Reading a minibinder's interface with a PID domain-containing protein

The target is a PID domain-containing protein from Digenea, or possibly a single domain of it: MKDEIIYRHSLYVGSFPVDEQDNVCRAQKVQKELESLRCFTRSKSVIVCVSISGIKICSDDLKIVYMAHALRRISYATCDAVHKQVAFLAREPSGFGNLQYCHVFVTESPCDVSSQCMSFYFLNKASSIVIHSHNS

The starting design is a minibinder of 90 residues: NSYDYSPADLLDLYAKLREVLLEEAKKLGVTVDEEDLYAFNFLLYNKKTGKYAISFEILFAVIEAGGPISEENKAAIREVLNKVVDEANQ

Backbone model:
Amino acid sequence: MKDEIIYRHSLYVGSFPVDEQDNVCRAQKVQKELESLRCFTRSKSVIVCVSISGIKICSDDLKIVYMAHALRRISYATCDAVHKQVAFLAREPSGFGNLQYCHVFVTESPCDVSSQCMSFYFLNKASSIVIHSHNS
Amino acid sequence: NSYDYSPADLLDLYAKLREVLLEEAKKLGVTVDEEDLYAFNFLLYNKKTGKYAISFEILFAVIEAGGPISEENKAAIREVLNKVVDEANQ
């Protein structure tokens, strides 16, 4: 598992900035924004690659890396099986104002959400990632 | 706020912009940390106009972490990246 890359197909919806640093207020803001994104119809098929190096977002054939977030920059993840929604929060490299972006994905089924969420939980042992899961 | 989200359609544009940026930076002798380049969001989408824009303030702040960039080199980088965005906005 330490050398393993976990690959999960997903649909990337988009990203939004998060400037809130308090854990409770941050989670509340992220949930509010995720609710607004559930109406978006545009998405792009991607492969989410999870490893001890962090999270990469790649093209379906793995030839293009769209994004790569080092594990140390990932602080929060949330999973919602009801809405088939998965998201994680990553700090920007510049660190100006401690700017962070939440990257949002949807899956085809609730089971795929659970699988993706489990991959994020595995990373949590190597970092201070806070994971919030919705299964209702 | 029209610039609050980076919609999914932007992923291919990001890939092209990073390719062009890295090529131009190499020509200019400007150091760019590739790990940082793939981790940050510098492309904005205006929902009202349907047009893309680059936040050069954010872009240069990230690149300048590796050392100061002359105004001449910043202008060269702006030119090649704006051309890519202008083509995408057609």
């Amino acid at each position: 598992m330490k050398d393993e890359i976990i690959y999960r197909h997903s649909l990337y919806v988009g990203s939004f900035p998060v400037d809130e640093q308090d854990n409770v207020c941050r989670a509340q803001k992220v949930q509010k924004e995720l609710e607004s994104l559930r109406c978006f119809t545009r998405s792009k098929s991607v492969i989410v690659c999870v490893s001890i190096s962090g999270i990469k977002i790649c093209s379906d054939d793995l030839k293009i890396v769209y994004m790569a977030h080092a594990l140390r920059r990932i602080s929060y993840a949330t999973c919602d099986a009801v809405h088939k929604q998965v998201a994680f929060l990553a700090r920007e490299p510049s660190g100006f104002g401690n700017l962070q972006y939440c990257h949002v994905f949807v899956t085809e089924s609730p089971c795929d959400v659970s699988s993706q969420c489990m991959s994020f939980y595995f990373l949590n042992k190597a970092s201070s990632i806070v994971i919030h899961s919705h299964n209702s | 706020n029209s610039y609050d989200y980076s919609p999914a359609d932007l992923l291919d544009l990001y890939a092209k912009l990073r390719e062009v940026l890295l090529e131009e930076a190499k020509k200019l002798g400007v150091t760019v940390d590739e790990e940082d380049l793939y981790a940050f969001n510098f492309l904005l989408y205006n929902k009202k106009t349907g047009k893309y824009a680059i936040s050069f303030e954010i872009l240069f702040a990230v690149i300048e972490a590796g050392g100061p960039i002359s105004e001449e080199n910043k202008a060269a980088i702006r030119e090649v990246l704006n051309k890519v965005v202008d083509e995408a906005n057609q």

The binder's opening loop and first helix lie against the target strand running from Y12 to P17, and also meet target residues L37, R42, S43, K44 and Y66. Its second helix and the loop after it cover the target's V65, A68, R72, R73, E92, P93 and Y101, while its third helix reaches target S94. All structures and outcomes here come from computation, with nothing measured at the bench. Each mutant is made from the best design so far, called the reference, and compared with it. An edit is carried forward only if it improves on that reference.

1. Is L11M, in the binder's first helix, a gain, a loss or neutral for binding? It is a predicted loss. Leucine rests against target Y12, K44 and Y66, and methionine keeps these partners while extending to I57 and M67. Touching more of the target does not guarantee a better fit: the flexible methionine may cost more to hold in place, or may match the surface less closely.

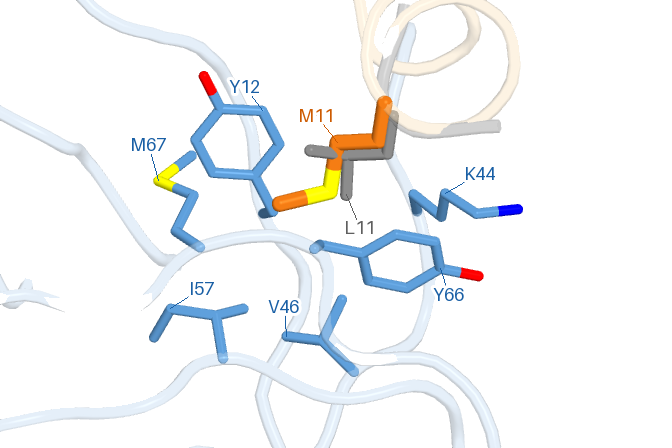
L11M among target Y12, K44, I57, Y66 and M67, with the old side chain in gray, the new one in orange and the target's residues in blue. Only one of the repeated predictions is pictured each time, with dashes for its possible hydrogen bonds; the description keeps to bonds found in a majority of the models.

2. Does F40W, in the loop after the binder's second helix, improve complementarity with the target? No, predicted binding worsens sharply. Phenylalanine lies against target P93, but with tryptophan the binder can no longer be placed reliably on the target. The larger ring system may not fit here, although there are no trustworthy new contacts against which to check that idea.

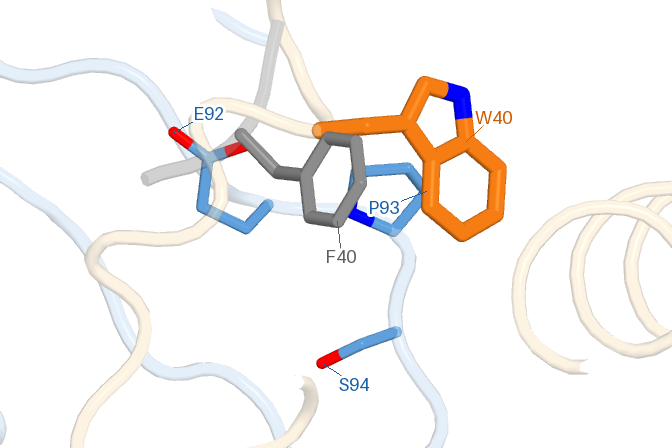
The binder's F40W edit beside target E92, P93 and S94.

3. Does R18L, in the first helix, strengthen the binder's hold? No, computed binding stays roughly where it was. Arginine donates a hydrogen bond to the backbone of target Y66, whereas leucine cannot and finds no lasting partner. The salt bridge from binder E35 to target R72 also disappears, which suggests that neither link is essential in this design.

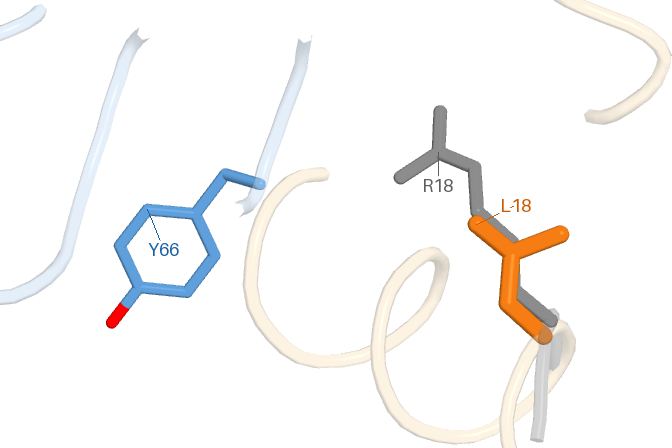
The binder's R18L edit, shown with target Y66.

4. Would you agree that D4H, in the opening loop, makes a better binder than the reference? The prediction disagrees, putting them about equal. Aspartate only grazes target F16 and P17, while histidine settles against P17. Binder Y5 also gains contact with the target's F40, and the binder's own F40 with target E92, but these additions bring no clear benefit.

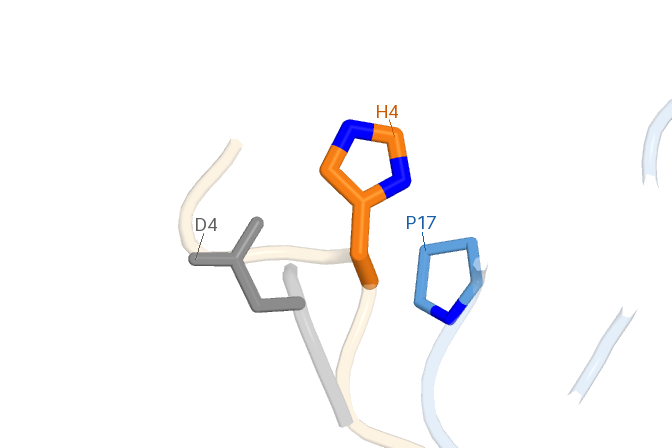
D4H on the binder, next to target P17.

5. Is A8T, in the binder's first helix, affinity-enhancing, affinity-reducing or affinity-neutral? It is modelled as affinity-reducing. Alanine nestles against target Y12, V13 and S43, and its backbone forms a hydrogen bond with that of V13. Threonine loses this arrangement and merely brushes S43 and K44. Backbones must approach closely to pair, and a side chain that branches at its first carbon probably holds them apart.

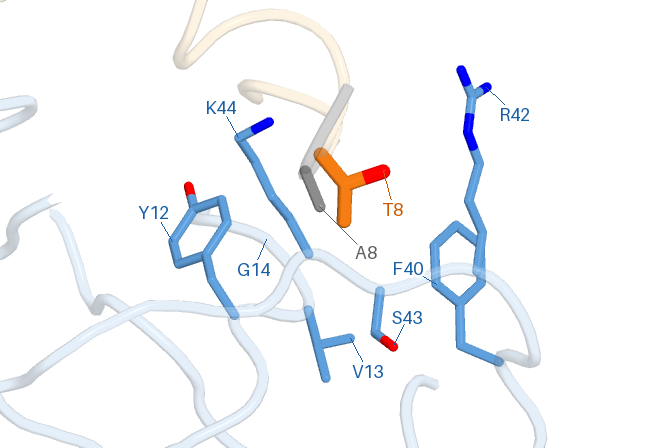
A8T with the surrounding target residues, including Y12, V13, S43 and K44.

6. Does L11I count as a gain, a loss or neutral? The computed result is a loss of binding. Isoleucine meets the same target residues as leucine: Y12, K44 and Y66. Next door, binder D12 loses its hydrogen bond to target Y66 and leans on K44, while binder E57 picks up target F96. The two side chains are equal in size, so the likely issue is shape, with the branch moved nearer the helix backbone.

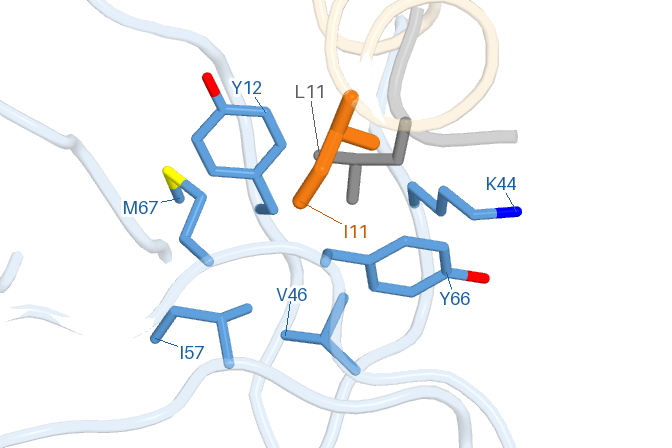
L11I amid target Y12, K44, V46, I57, Y66 and M67.

7. Does D36L, in the binder's second helix, make the two surfaces more complementary? No, binding is predicted to worsen. Leucine preserves the contact with target P93 but cannot replace aspartate's salt bridge to target R73. The links from binder D12 to target Y66 and binder E35 to target R72 go too, although binder F40 gains target E92 and F96. A negative charge plausibly suits this arginine-bearing patch better than a hydrocarbon does.

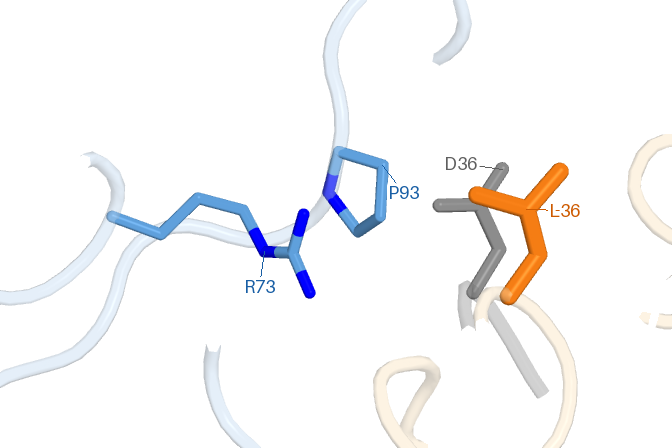
The binder's D36L edit alongside target R73 and P93.

8. Does D4V tighten the binder's grip? No, modelled binding gets weaker. Like aspartate, valine only skims target F16 and P17, with a light touch on S15 as well. The salt bridge between binder E35 and target R72 is lost, but R18L loses it without penalty, so the contacts leave this result unexplained.

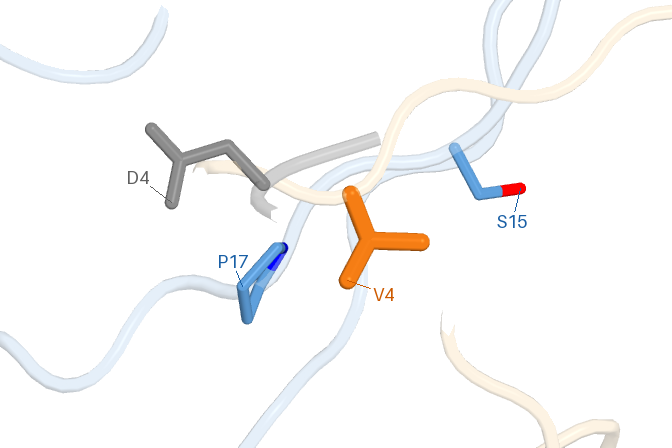
D4V in the binder, with target S15 and P17.

9. Suppose someone claims that Y5I, also in the opening loop, binds better than the reference: should you agree? No, the two are predicted to be about equal. Tyrosine rests on target L37, and isoleucine gives that up for glancing contact with target S15, F16 and P17. The ring's contact with L37 therefore seems dispensable here.

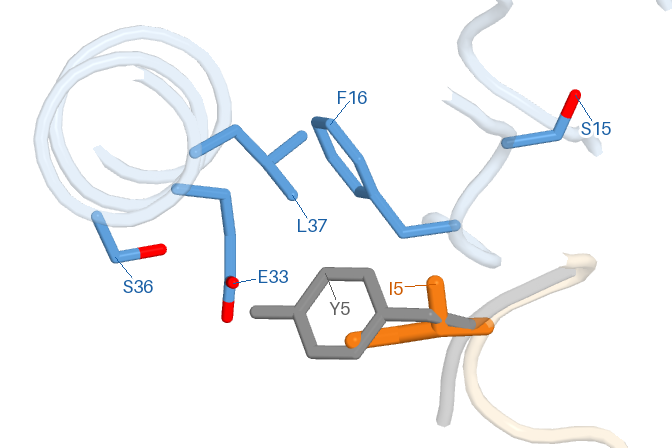
Y5I near target S15, F16, E33, S36 and L37.

10. Would you class S6T, at the next binder position, as raising affinity, lowering it or leaving it alone? It leaves predicted affinity about the same. The backbone hydrogen bond to target S15 survives, and threonine adds packing against that residue. Elsewhere, binder F40 meets target E92 and binder E57 meets target F96. A bond between backbones can be made with either side chain, which may explain the tolerance.

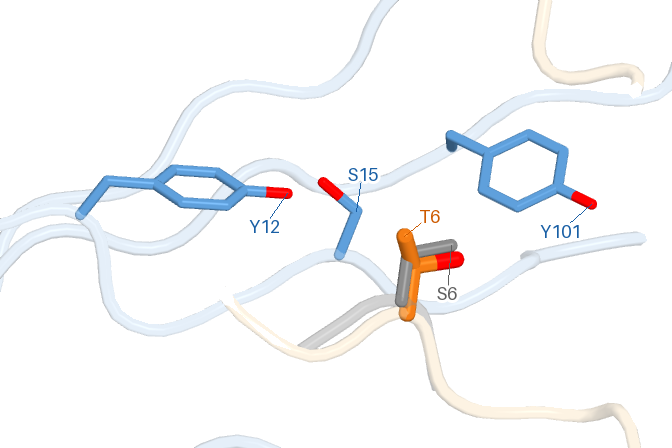
S6T shown with target Y12, S15 and Y101.

11. Is the binder's F40A edit a gain, a loss or neutral? It is a large predicted gain in binding, and this mutant becomes the reference. Alanine still touches target P93, as phenylalanine does, and the neighbouring binder residue N41 now packs against target E92. A methyl group appears sufficient for the proline contact, and removing the ring may let the binder's loop sit more comfortably against the target's.

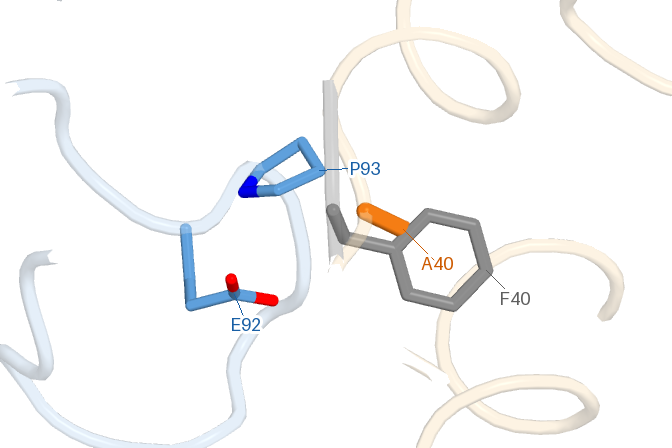
The binder's F40A edit next to target E92 and P93.

12. Does E35W, in the binder's second helix, improve the fit at the interface? No, computed binding becomes far worse. Glutamate's salt bridge to target R72 gives way to tryptophan contacts with target S53, G54, I55, K56, A68, H69 and A70, including a backbone hydrogen bond to A70. The whole binder shifts: its L11 and Y14 meet target M67, and its A15 meets Y66. Meanwhile binder D12 and R18 lose their hydrogen bonds to target Y66, and binder Y38 leaves target V65. The bulky ring seems to win its contacts at the expense of the wider interface.

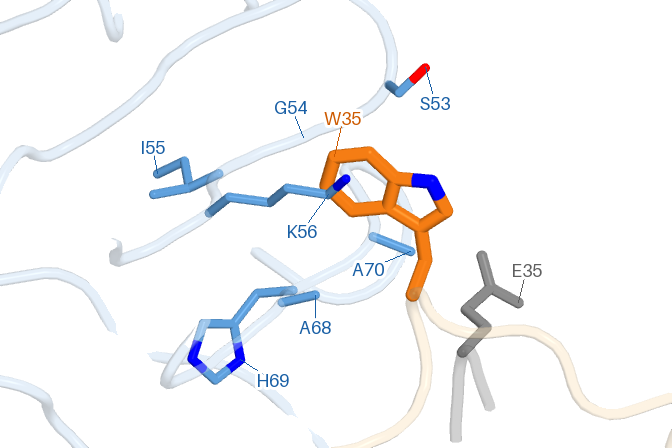
E35W with target residues S53 to K56 and A68 to A70.

13. Does L11W help the binder hold on more strongly? No, binding is expected to be much weaker. Tryptophan retains leucine's target partners Y12, K44 and Y66 and adds M67, so lost contacts are not the explanation. Taken with the methionine and isoleucine mutants, this points to a site that prefers leucine's particular shape over hydrophobic bulk in general.

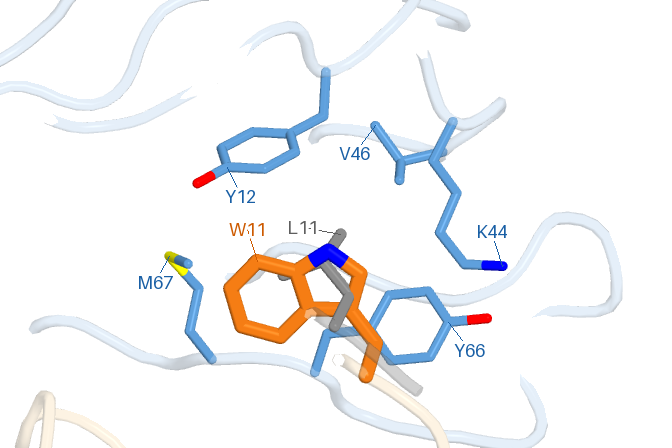
L11W against target Y12, K44, V46, Y66 and M67.

14. Is it fair to claim that L10S, in the first helix, gives a better binder than the reference? Yes, it is predicted to bind better, and L10S joins F40A in the new reference. Neither leucine nor serine makes a persistent contact with the target, so the interface offers no direct explanation. A small polar residue might alter how the binder's own helix sits, but that is conjecture.

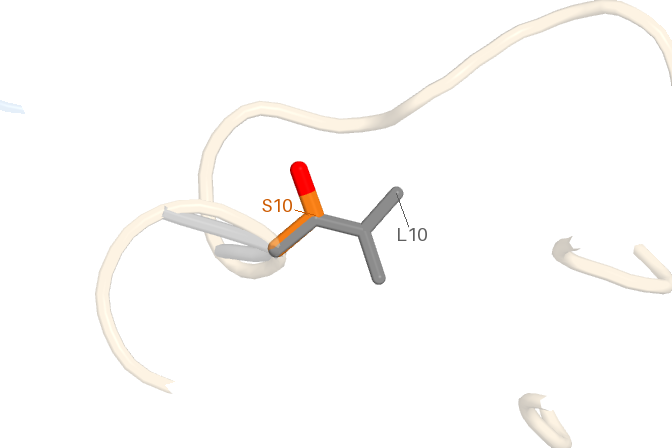
The binder's L10S edit, with no target residue near enough to draw.

15. Does Y38F, in the binder's second helix, enhance affinity, reduce it or neither? Neither, according to the prediction. Removing the hydroxyl preserves the contact with target V65 and the backbone hydrogen bond to target A68. Packing against A68 is lost, as is the contact between binder V62 and target P93. The ring and backbone appear to supply what this position needs.

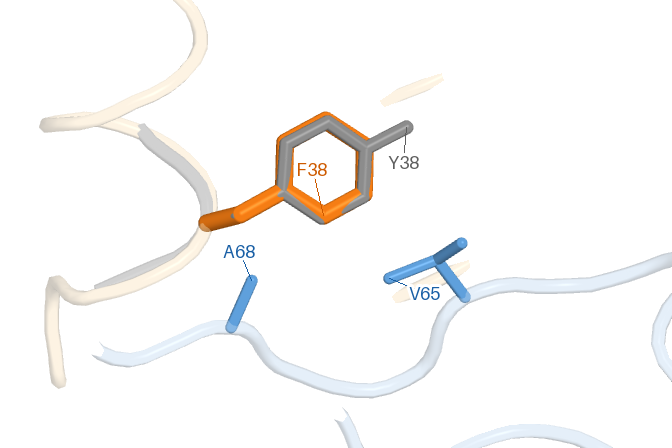
Y38F beside target V65 and A68.

16. With serine now at binder position 10, is the reversal A40F a gain, a loss or neutral? It is a loss in modelled binding. Alanine sits on target P93, while the restored phenylalanine lies against target M67 and H103 instead. Alanine thus outranks phenylalanine with either leucine or serine at position 10, even when the ring finds other partners.

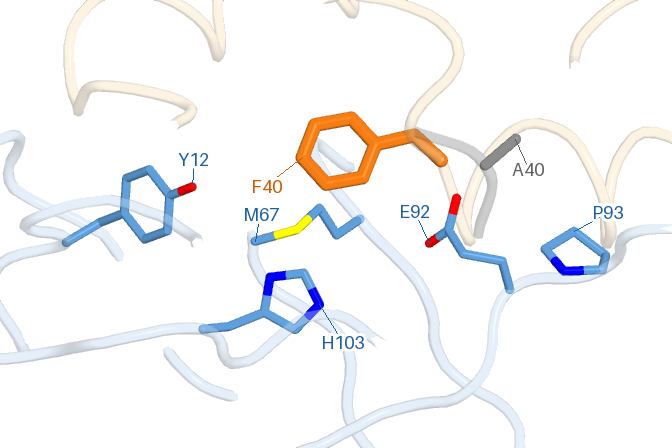
A40F among target Y12, M67, E92, P93 and H103.

17. Does A40L improve the binder's complementarity to the target? No, predicted binding is essentially unchanged, and alanine stays. Leucine keeps the contact with target P93. Binder A39 gains target R73 and binder V62 gains target F96, while binder D4 slips off target P17. Since leucine is accommodated, the trouble with phenylalanine and tryptophan is probably their broad, rigid rings, and this position need not be tiny.

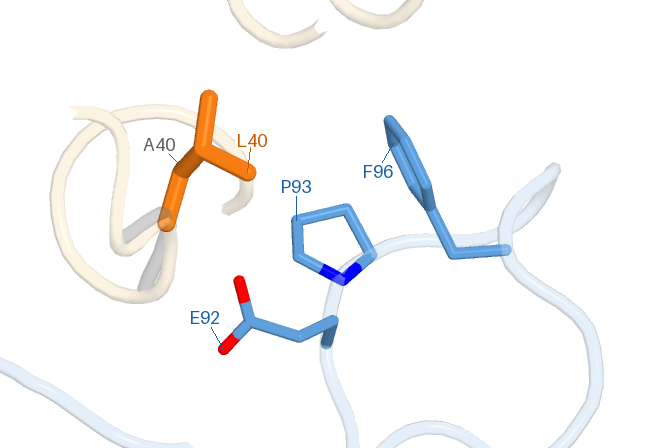
A40L close to target E92, P93 and F96.

18. Does D12N, in the first helix, strengthen the binder's attachment? No, computed binding remains about level, and the edit is not kept. Aspartate makes a salt bridge to target K44 and a hydrogen bond to target Y66, while the uncharged asparagine retains only the hydrogen bond. The charge appears to contribute little, perhaps because water competes for charged groups at a protein's surface.

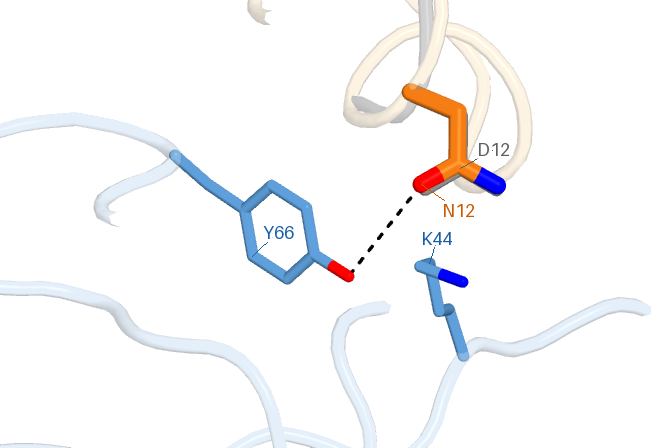
D12N with target K44 and Y66.

The best design overall carries L10S and F40A, and is predicted to bind far better than the start: NSYDYSPADSLDLYAKLREVLLEEAKKLGVTVDEEDLYAANFLLYNKKTGKYAISFEILFAVIEAGGPISEENKAAIREVLNKVVDEANQ

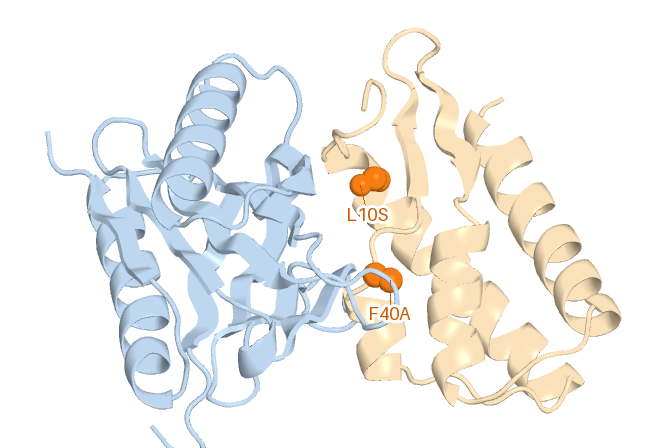
The final complex, with the target in pale blue, the binder in pale orange and the side chains that differ from the start as orange spheres.

What, then, does this target want from a binder? Along the opening loop and first helix, the predictions favor close backbone pairing, from binder position 6 to target S15 and from position 8 to target V13. Serine or threonine serves at 6, but alanine is preferred to threonine at 8. At binder position 11, facing target Y12, K44 and Y66, leucine outranks methionine, isoleucine and especially tryptophan. Position 12 accepts aspartate or asparagine as a hydrogen-bond partner for target Y66, and position 10, off the interface, does better with serine than leucine.

Along the second helix and its following loop, the predictions favor keeping the acids at binder positions 35 and 36, opposite target R72 and R73, though the salt bridge from 35 can lapse without cost. Tyrosine or phenylalanine serves at binder position 38, whose backbone pairs with target A68, and alanine or leucine suits position 40, against target P93. Binder positions 4, 5 and 18 each tolerate a substitution, although valine at 4 is disfavored. Above all, the predictions argue against aromatic rings at 40 and against tryptophan at 11 or 35, however much extra surface it touches.